# Tuning a nanobody against a dehydrogenase domain

The target was a 3-hydroxyacyl-CoA dehydrogenase NAD binding domain-containing protein from a marine sediment metagenome, possibly just one domain of it.

Target sequence: MQLADIKNISVIGAGTMGRGIGLTYAWGGYQVVLHDTSDTILNNAMSHVRDDLETVADGGLISPDGIGEILSRITMTTDLKRAVKEADFVTEAVIENIKMV

Starting nanobody: QVQLVESGGGSVQPGESLRLSCQASGRISSLDSVAWYRQAPGKQRELVARIFSGGGILYGDSAWGRFTISRDNTRNTVYLQMTSLNVEDTAVYYCNGQKRRRPRSLDTDDYWGRGTQVTVSS

The predicted pose of the binder on its target:
């Protein structure tokens, strides 16, 4: 696999760092799957990404019309296997105290 | 108060497809997101997929690879296209809409439809 063949990126963890990483890749034109174990965290992450893009558009760095295109590149799931199934590259953005059950 | 109405449910055989529709009493584009949930008998209600205004999709565990959520603002409708249905997909399917209580707030009001039955049996 050459670097030019990377198109699908999975980000594991949708906290502050993970959603920022996902936004950066989606803005760069990659298809992004953002994963977290919590539907609530994923829902909030999408809202934050949209707000960040609106701020960037207000600052003139992108057209407001480009927000939808960037957001369309982001898909989210709670299922880790599906999150990584089609990935060309996987990055972990989780800094957590893992609580083992 | 927003009212949501589902349609397109029915009985099908395994391997077949259905498309569910959700319409709002107002403009569906005024909602910040619209989702499909489902509840099978004896199970908890689960997210199938959510589509956000402006784009972006959250797929639940049951939908990835087989179901597609989409929005058509011209028809004022959110669809769930279901393919490769199996008996485990038998459930009541509910439309859910979320609207932010204030701009840029994470707090939302939630609106639910009454559901449409999907039955998959051989």
């Amino acid at each position: 696999m050459q670097l030019a063949d990377i198109k699908n990126i999975s980000v594991i963890g949708a906290g502050t760092m993970g959603r920022g990483i996902g936004l950066t890749y989606a803005w760069g034109g990659y298809q992004v799957v953002l994963h977290d174990t919590s539907d609530t965290i994923l829902n909030n992450a999408m809202s934050h990404v949209r707000d960040d893009l609106e701020t960037v558009a207000d600052g003139g760095l992108i057209s407001p019309d480009g927000i939808g295109e960037i957001l369309s590149r982001i898909t989210m799931t709670t299922d880790l296997k599906r999150a990584v199934k089609e990935a060309d590259f996987v990055t972990e953005a989780v800094i957590e105290n893992i609580k083992m059950v | 108060q927003v009212q949501l109405v589902e349609s397109g449910g029915g009985s099908v055989q395994p391997g077949e497809s259905l498309r569910l529709s959700c319409q709002a009493s107002g403009r569906i584009s005024s909602l910040d997101s619209v989702a499909w949930y489902r509840q099978a008998p004896g199970k908890q209600r689960e997210l199938v997929a959510r589509i956000f205004s402006g784009g972006g999709i959250l797929y639940g565990d049951s939908a990835w690879g087989r179901f597609t959520i989409s929005r058509d603002n011209t028809r004022n409708t959110v669809y769930l296209q279901m393919t490769s249905l199996n008996v485990e997909d038998t459930a009541v399917y509910y439309c859910n809409g979320q609207k932010r209580r204030r701009p840029r707030s994470l707090d939302t009001d939630d609106y639910w439809g009454r559901g449409t039955q999907v039955t998959v049996s051989s």

The site combined a helical face, running from target D39 to D58, with a strand at I74 to T77 and its flanking residues. Numbering is sequential along each chain, without an antibody scheme. Nothing here was measured: every structure and outcome is a prediction.

Each trial mutated the best nanobody so far, called the template, and was compared with it.

## CDR3 and its neighbours on the helical face

Trial 1 made R50S/R100N. Binder R50 had only grazed target N43, while binder R100 formed a salt bridge with target D51, close to the like-charged target R50. From what the model said, the pair likely diminished binding. No reliable pose emerged, and neither mutation could be blamed alone.

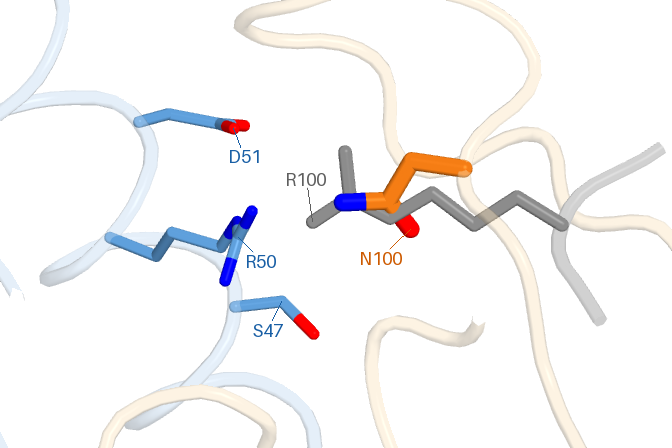
R100N near target S47, R50 and D51, with the old side chain gray, the new one orange and target residues blue. Throughout, dashed lines are the polar contacts of just the one model drawn; the text counts only contacts that most of the models share.

Trial 2 tested R100Q alone, replacing the same salt-bridging arginine. The model said it weakened the interface, and again could not place the binder with confidence. Glutamine is polar but neutral, so the charge probably mattered despite the nearby target arginine.

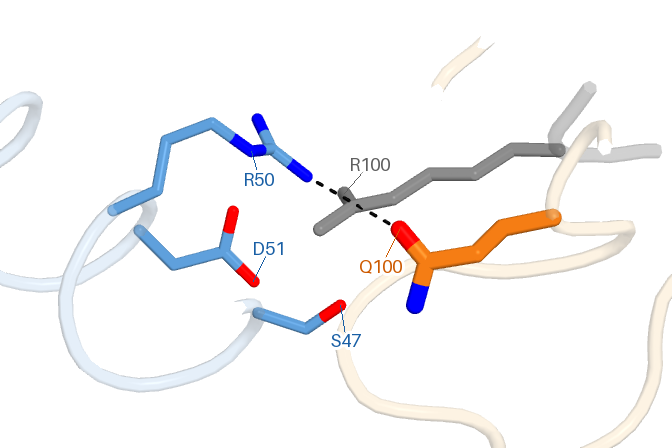
R100Q near target S47, R50 and D51.

Trial 3 combined D32Q/L106S. Binder D32 had paired with target R50, and binder L106 had rested against target N44. With these introduced, the predicted complex was weaker and its pose uncertain. Losing the charge, the nonpolar bulk or both could have been responsible.

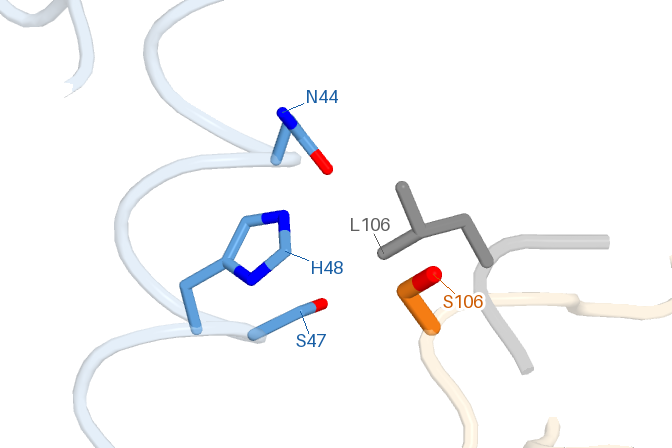
L106S near target N44, S47 and H48.

## CDR2 and the charges beside it

Trial 4 made F52W/R101V. Binder F52 had packed against target N43, M46 and M76, while R101 had no lasting contact. The variant looked like a far better binder in the model and became the template. W52 kept those partners and reached target R50, while V101 made no consistent contact. Elsewhere, binder L47 met target D39, and R100 lost its bridge to target D51. The larger ring plausibly covered the methionines better, although the two mutations were never separated.

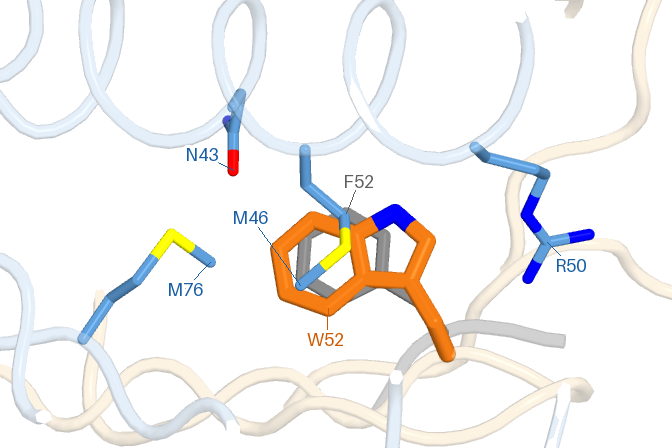
F52W among target N43, M46, R50 and M76.

Trial 5 tried G54F, where the glycine had only brushed target R50, G68 and L71. With it swapped in, predicted binding ended up about the same, and the template stayed. F54 packed on target M46 and L71, but binder G56 lost its backbone hydrogen bond to target L71, and W52 lost touch with target R50. Gains and losses may have cancelled.

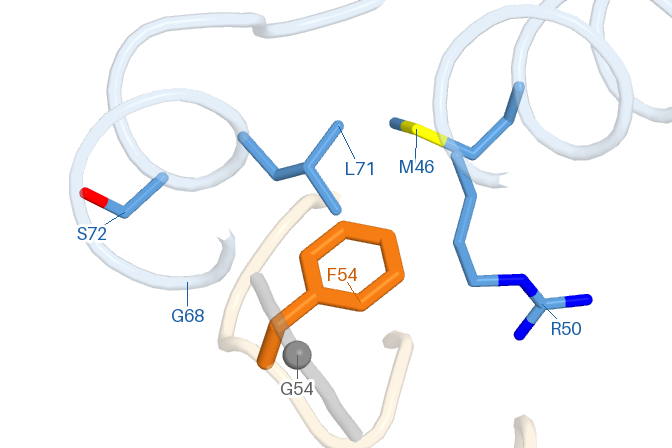
G54F near target M46, R50, G68 and L71.

Trial 6 made D32G/R104G. Binder D32 had held target R50, while R104 formed salt bridges with target D51, E54 and D58 and a hydrogen bond with T55. The computed verdict was that this seemed to hurt binding badly. No dependable pose remained, plausibly because glycines could replace neither charged side chain.

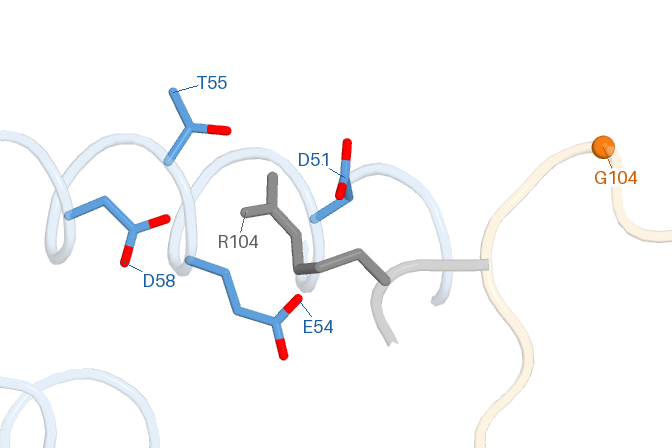
R104G, with the variant laid onto the earlier design's pose, near target D51, E54, T55 and D58.

Trial 7 paired S53V/G54F. Binder S53 had lightly touched target R50, and G54 lay loosely by target R50, G68 and L71. From what the model said, the pair likely enhanced binding, and it became the template. F54 again packed on target M46 and L71, and binder L106 gained contact with target D51. Since G54F alone had been neutral, S53V appeared to contribute, perhaps only alongside it. V53 had no persistent target contact, so the contacts did not explain how.

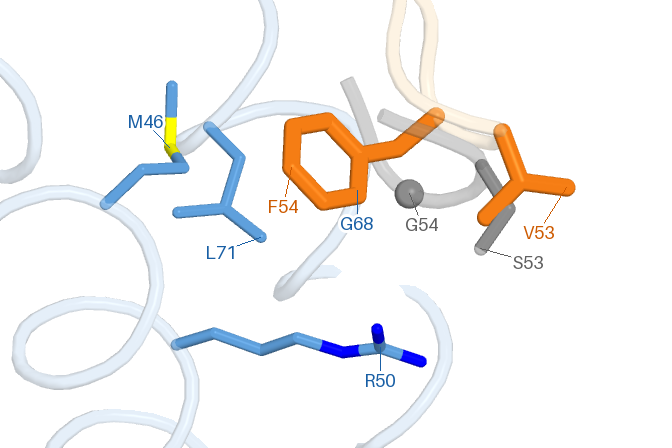
S53V/G54F near target M46, R50, G68 and L71.

## CDR3 along the acidic patch

Trial 8 made L106T, replacing a leucine that now lay against target S47, H48 and D51. The model said it weakened the interface. T106 kept target S47 and H48 but not D51, and binder R104 lost its hydrogen bond to the D51 backbone. Threonine was probably too short to cover the same surface.

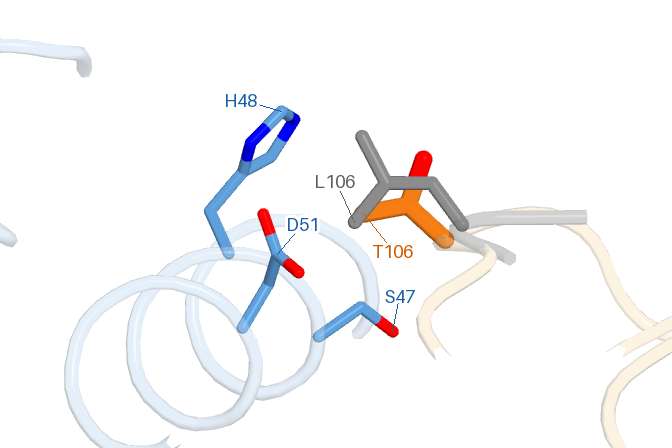
L106T beside target S47, H48 and D51.

Trial 9 made R104K, replacing the arginine that engaged target D51, E54, T55 and D58. With lysine introduced, the predicted complex was much weaker. K104 retained only packing on target E54 and a bridge to D58, and binder L106 slipped off target D51. Charge alone seemed insufficient: arginine's broad guanidinium group can bond in several directions, which lysine's compact amine does less well.

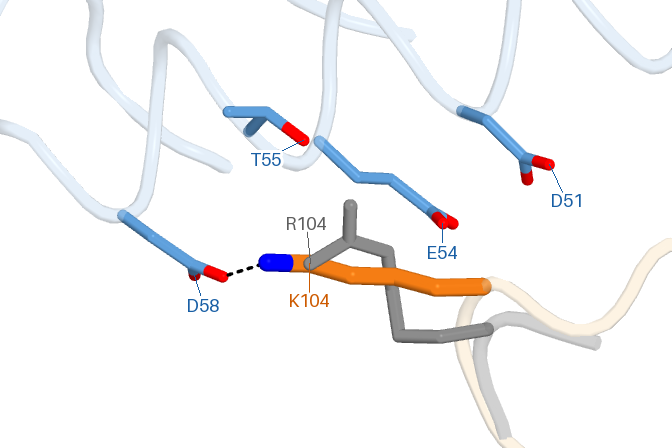
R104K facing target D51, E54, T55 and D58.

Trial 10 tried L106N at the leucine covering target S47, H48 and D51. The variant looked like a far worse binder than the template in the model. N106 merely grazed target S47, while binder Q98 and R104 lost hydrogen bonds to target N43 and D51, respectively. As with threonine, a more polar residue apparently could not replace leucine's packing or its support for neighbouring contacts.

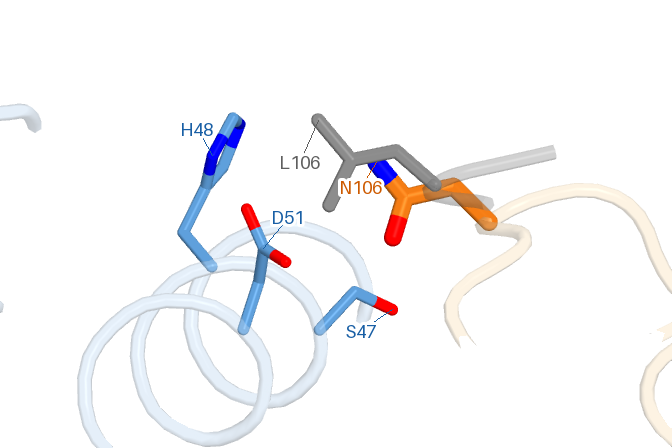
L106N beside target S47, H48 and D51.

## Across the three loops

Trial 11 combined F54D/Y59T. Binder F54 had packed on target M46 and L71, and Y59 had a backbone hydrogen bond with target M76. With both swapped in, the nanobody ended up a weaker predicted binder. D54 bridged to target R50 but sat near the like-charged target E54, and T59 scarcely reached target M76. The new salt bridge probably could not offset the repulsion and lost contacts, though neither mutation was tested alone.

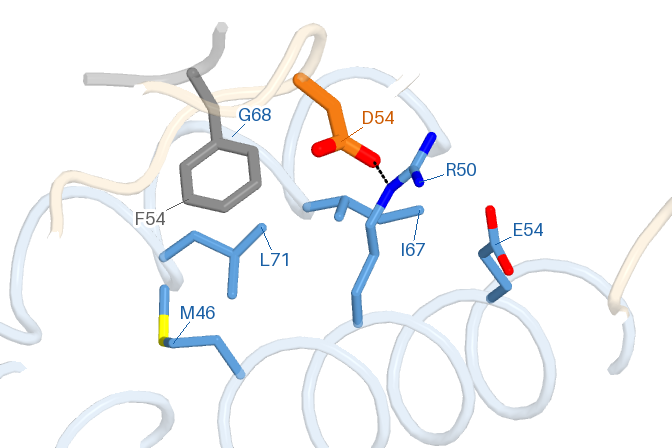
F54D near target M46, R50, E54, I67, G68 and L71.

Trial 12 made I28L at a CDR1 residue with no regular target contact. In the prediction, it seemed not to matter for binding, and the template stayed. L28 also stayed clear of the target, as might be expected of a conservative change outside the interface.

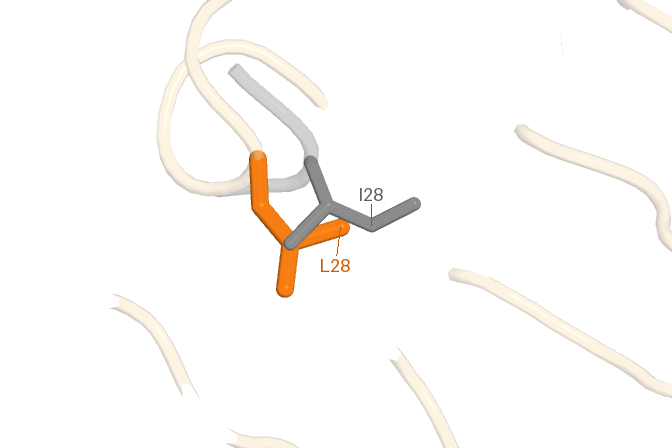
I28L, with no target residue close enough to be drawn.

Trial 13 made R100F. By now this arginine packed against target R50 and bridged to target E54. From what the model said, the mutation likely diminished binding sharply. The pose became unreliable, suggesting that an aromatic ring could not stand in for the positive charge.

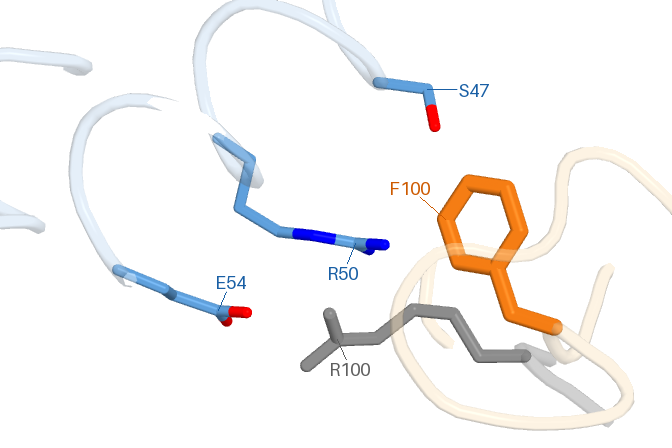
R100F near target S47, R50 and E54.

Trial 14 combined G56T/R100Y. Binder G56 had just skimmed target I74, while R100 engaged target R50 and E54. The model said the pair greatly weakened the interface. T56 packed on target M46 and I74 and hydrogen-bonded to the target L71 backbone, though binder F54 lost M46. Y100 lay against target S47 and R50 without the salt bridge. Earlier substitutions made position 100 the likelier culprit, leaving threonine's own effect unresolved.

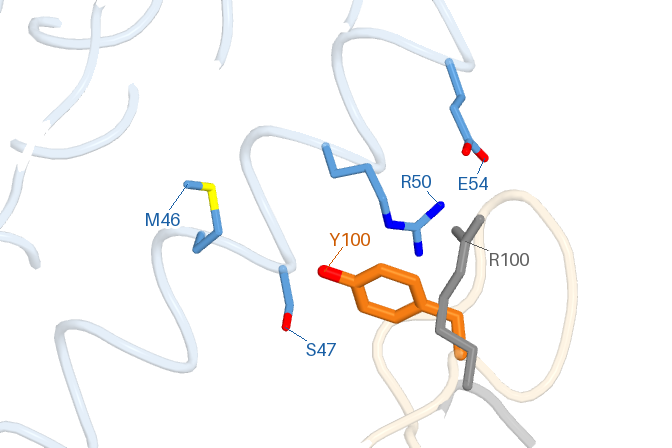
R100Y near target M46, S47, R50 and E54.

## CDR2 along the target strand, with CDR3

Trial 15 made L58M/R104K. Binder L58 had packed on target L42, M76 and T77, and R104 had spanned the acidic patch. With these introduced, the modelled complex was much weaker. M58 traded target T77 for D39, while K104 bridged only to target E54. R104K alone had already caused a large predicted loss, so little could be concluded about methionine.

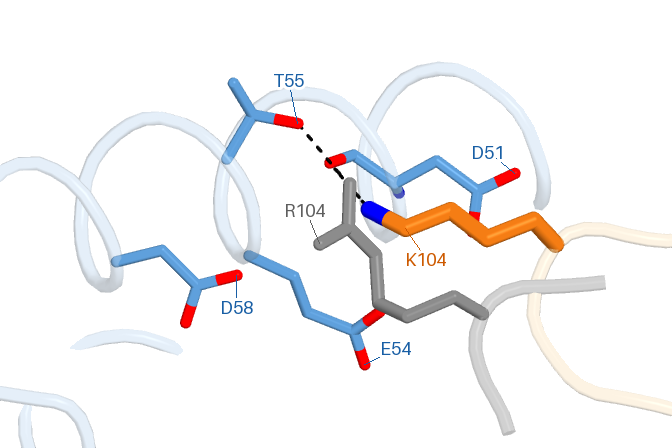
R104K facing target D51, E54, T55 and D58.

Trial 16 tried G56S at the glycine that skimmed target I74. The variant looked like a better binder in the model and became the template. S56 hydrogen-bonded to the backbone of target L71 and I74, and binder L58 gained packing on target D39. A small hydroxyl probably suited this spot by satisfying exposed backbone groups without crowding.

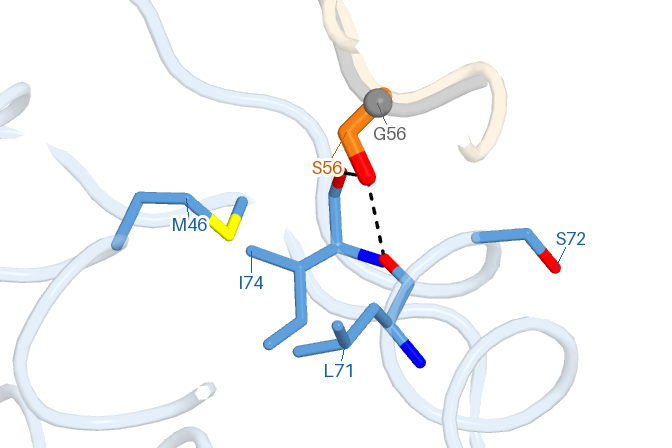
G56S near target M46, L71, S72 and I74.

Trial 17 combined Y59A/R100N. Binder Y59 had bonded through its backbone to target M76, T77 and T78, and R100 had engaged target R50 and E54. With both swapped in, the nanobody ended up a far weaker predicted binder. A59 preserved the backbone bonds, but N100 had no stable contact, and binder R104 lost its hold on target D51. This pointed towards position 100, without proving the tyrosine dispensable.

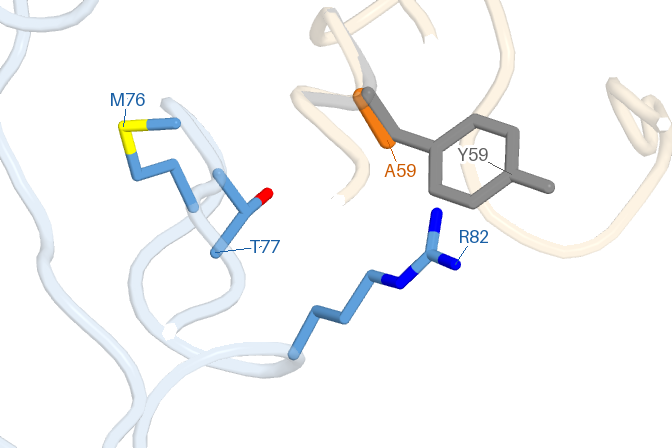
Y59A beside target M76, T77 and R82.

Trial 18 made F54G/L58K. Binder F54 had covered target M46, R50, G68 and L71, and L58 had nestled among target D39, L42, M76 and T77. The computed verdict was that the pair seemed to hurt binding severely. No trustworthy pose was found. Earlier templates had tolerated glycine at 54, so a charge beside target L42 and M76 was a plausible cause, although losing the ring may have added to it.

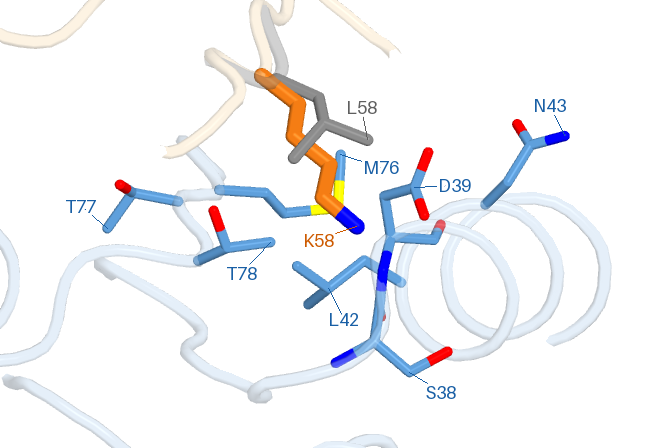
L58K, with the variant laid onto the earlier design's pose, near target D39, L42, M76 and T77.

Trial 19 made L58I/R104T, changing the same leucine and the arginine on target D51, E54, T55 and D58. From what the model said, this likely diminished binding greatly, and the pose was again uncertain. Threonine could not supply arginine's reach or charge, which may have masked any effect of isoleucine.

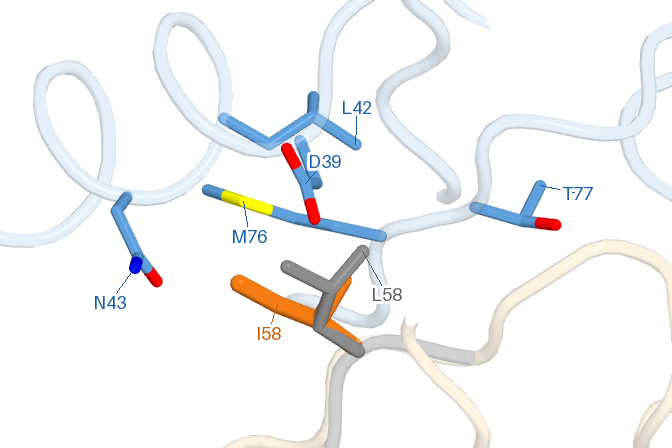
L58I near target D39, L42, N43, M76 and T77.

## What the target wants from a binder

The best design came from trial 16 and carried F52W/S53V/G54F/G56S/R101V. It had a confidently modelled interface and was predicted to bind far better than the start.

Final nanobody: QVQLVESGGGSVQPGESLRLSCQASGRISSLDSVAWYRQAPGKQRELVARIWVFGSILYGDSAWGRFTISRDNTRNTVYLQMTSLNVEDTAVYYCNGQKRVRPRSLDTDDYWGRGTQVTVSS

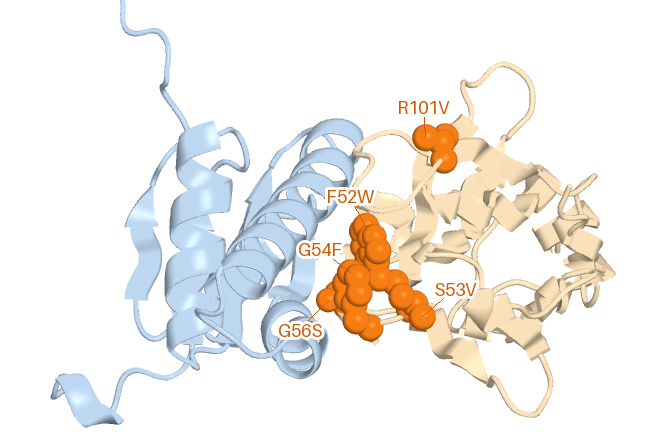
The final complex, with the target pale blue, the binder pale orange and side chains that differ from the start as orange spheres.

On the charged helix, the predictions favored arginine at binder 104, facing target D51, E54 and D58, and at binder 100, beside target R50 and E54. They favored leucine at binder 106, over target S47, H48 and D51. Binder D32 complemented target R50, though it was never changed alone.

Around target L42, M46, L71 and M76, the favored designs placed nonpolar bulk: binder W52, F54 accompanied by V53, and L58. At the strand, they used a small hydroxyl at binder 56 and backbone hydrogen bonds from binder 57 and 59.

The predictions argued against lysine at binder 104, neutral residues at 100 and polar ones at 106. With less certainty, because those mutations came in pairs, they also disfavored aspartate at 54 and lysine at 58.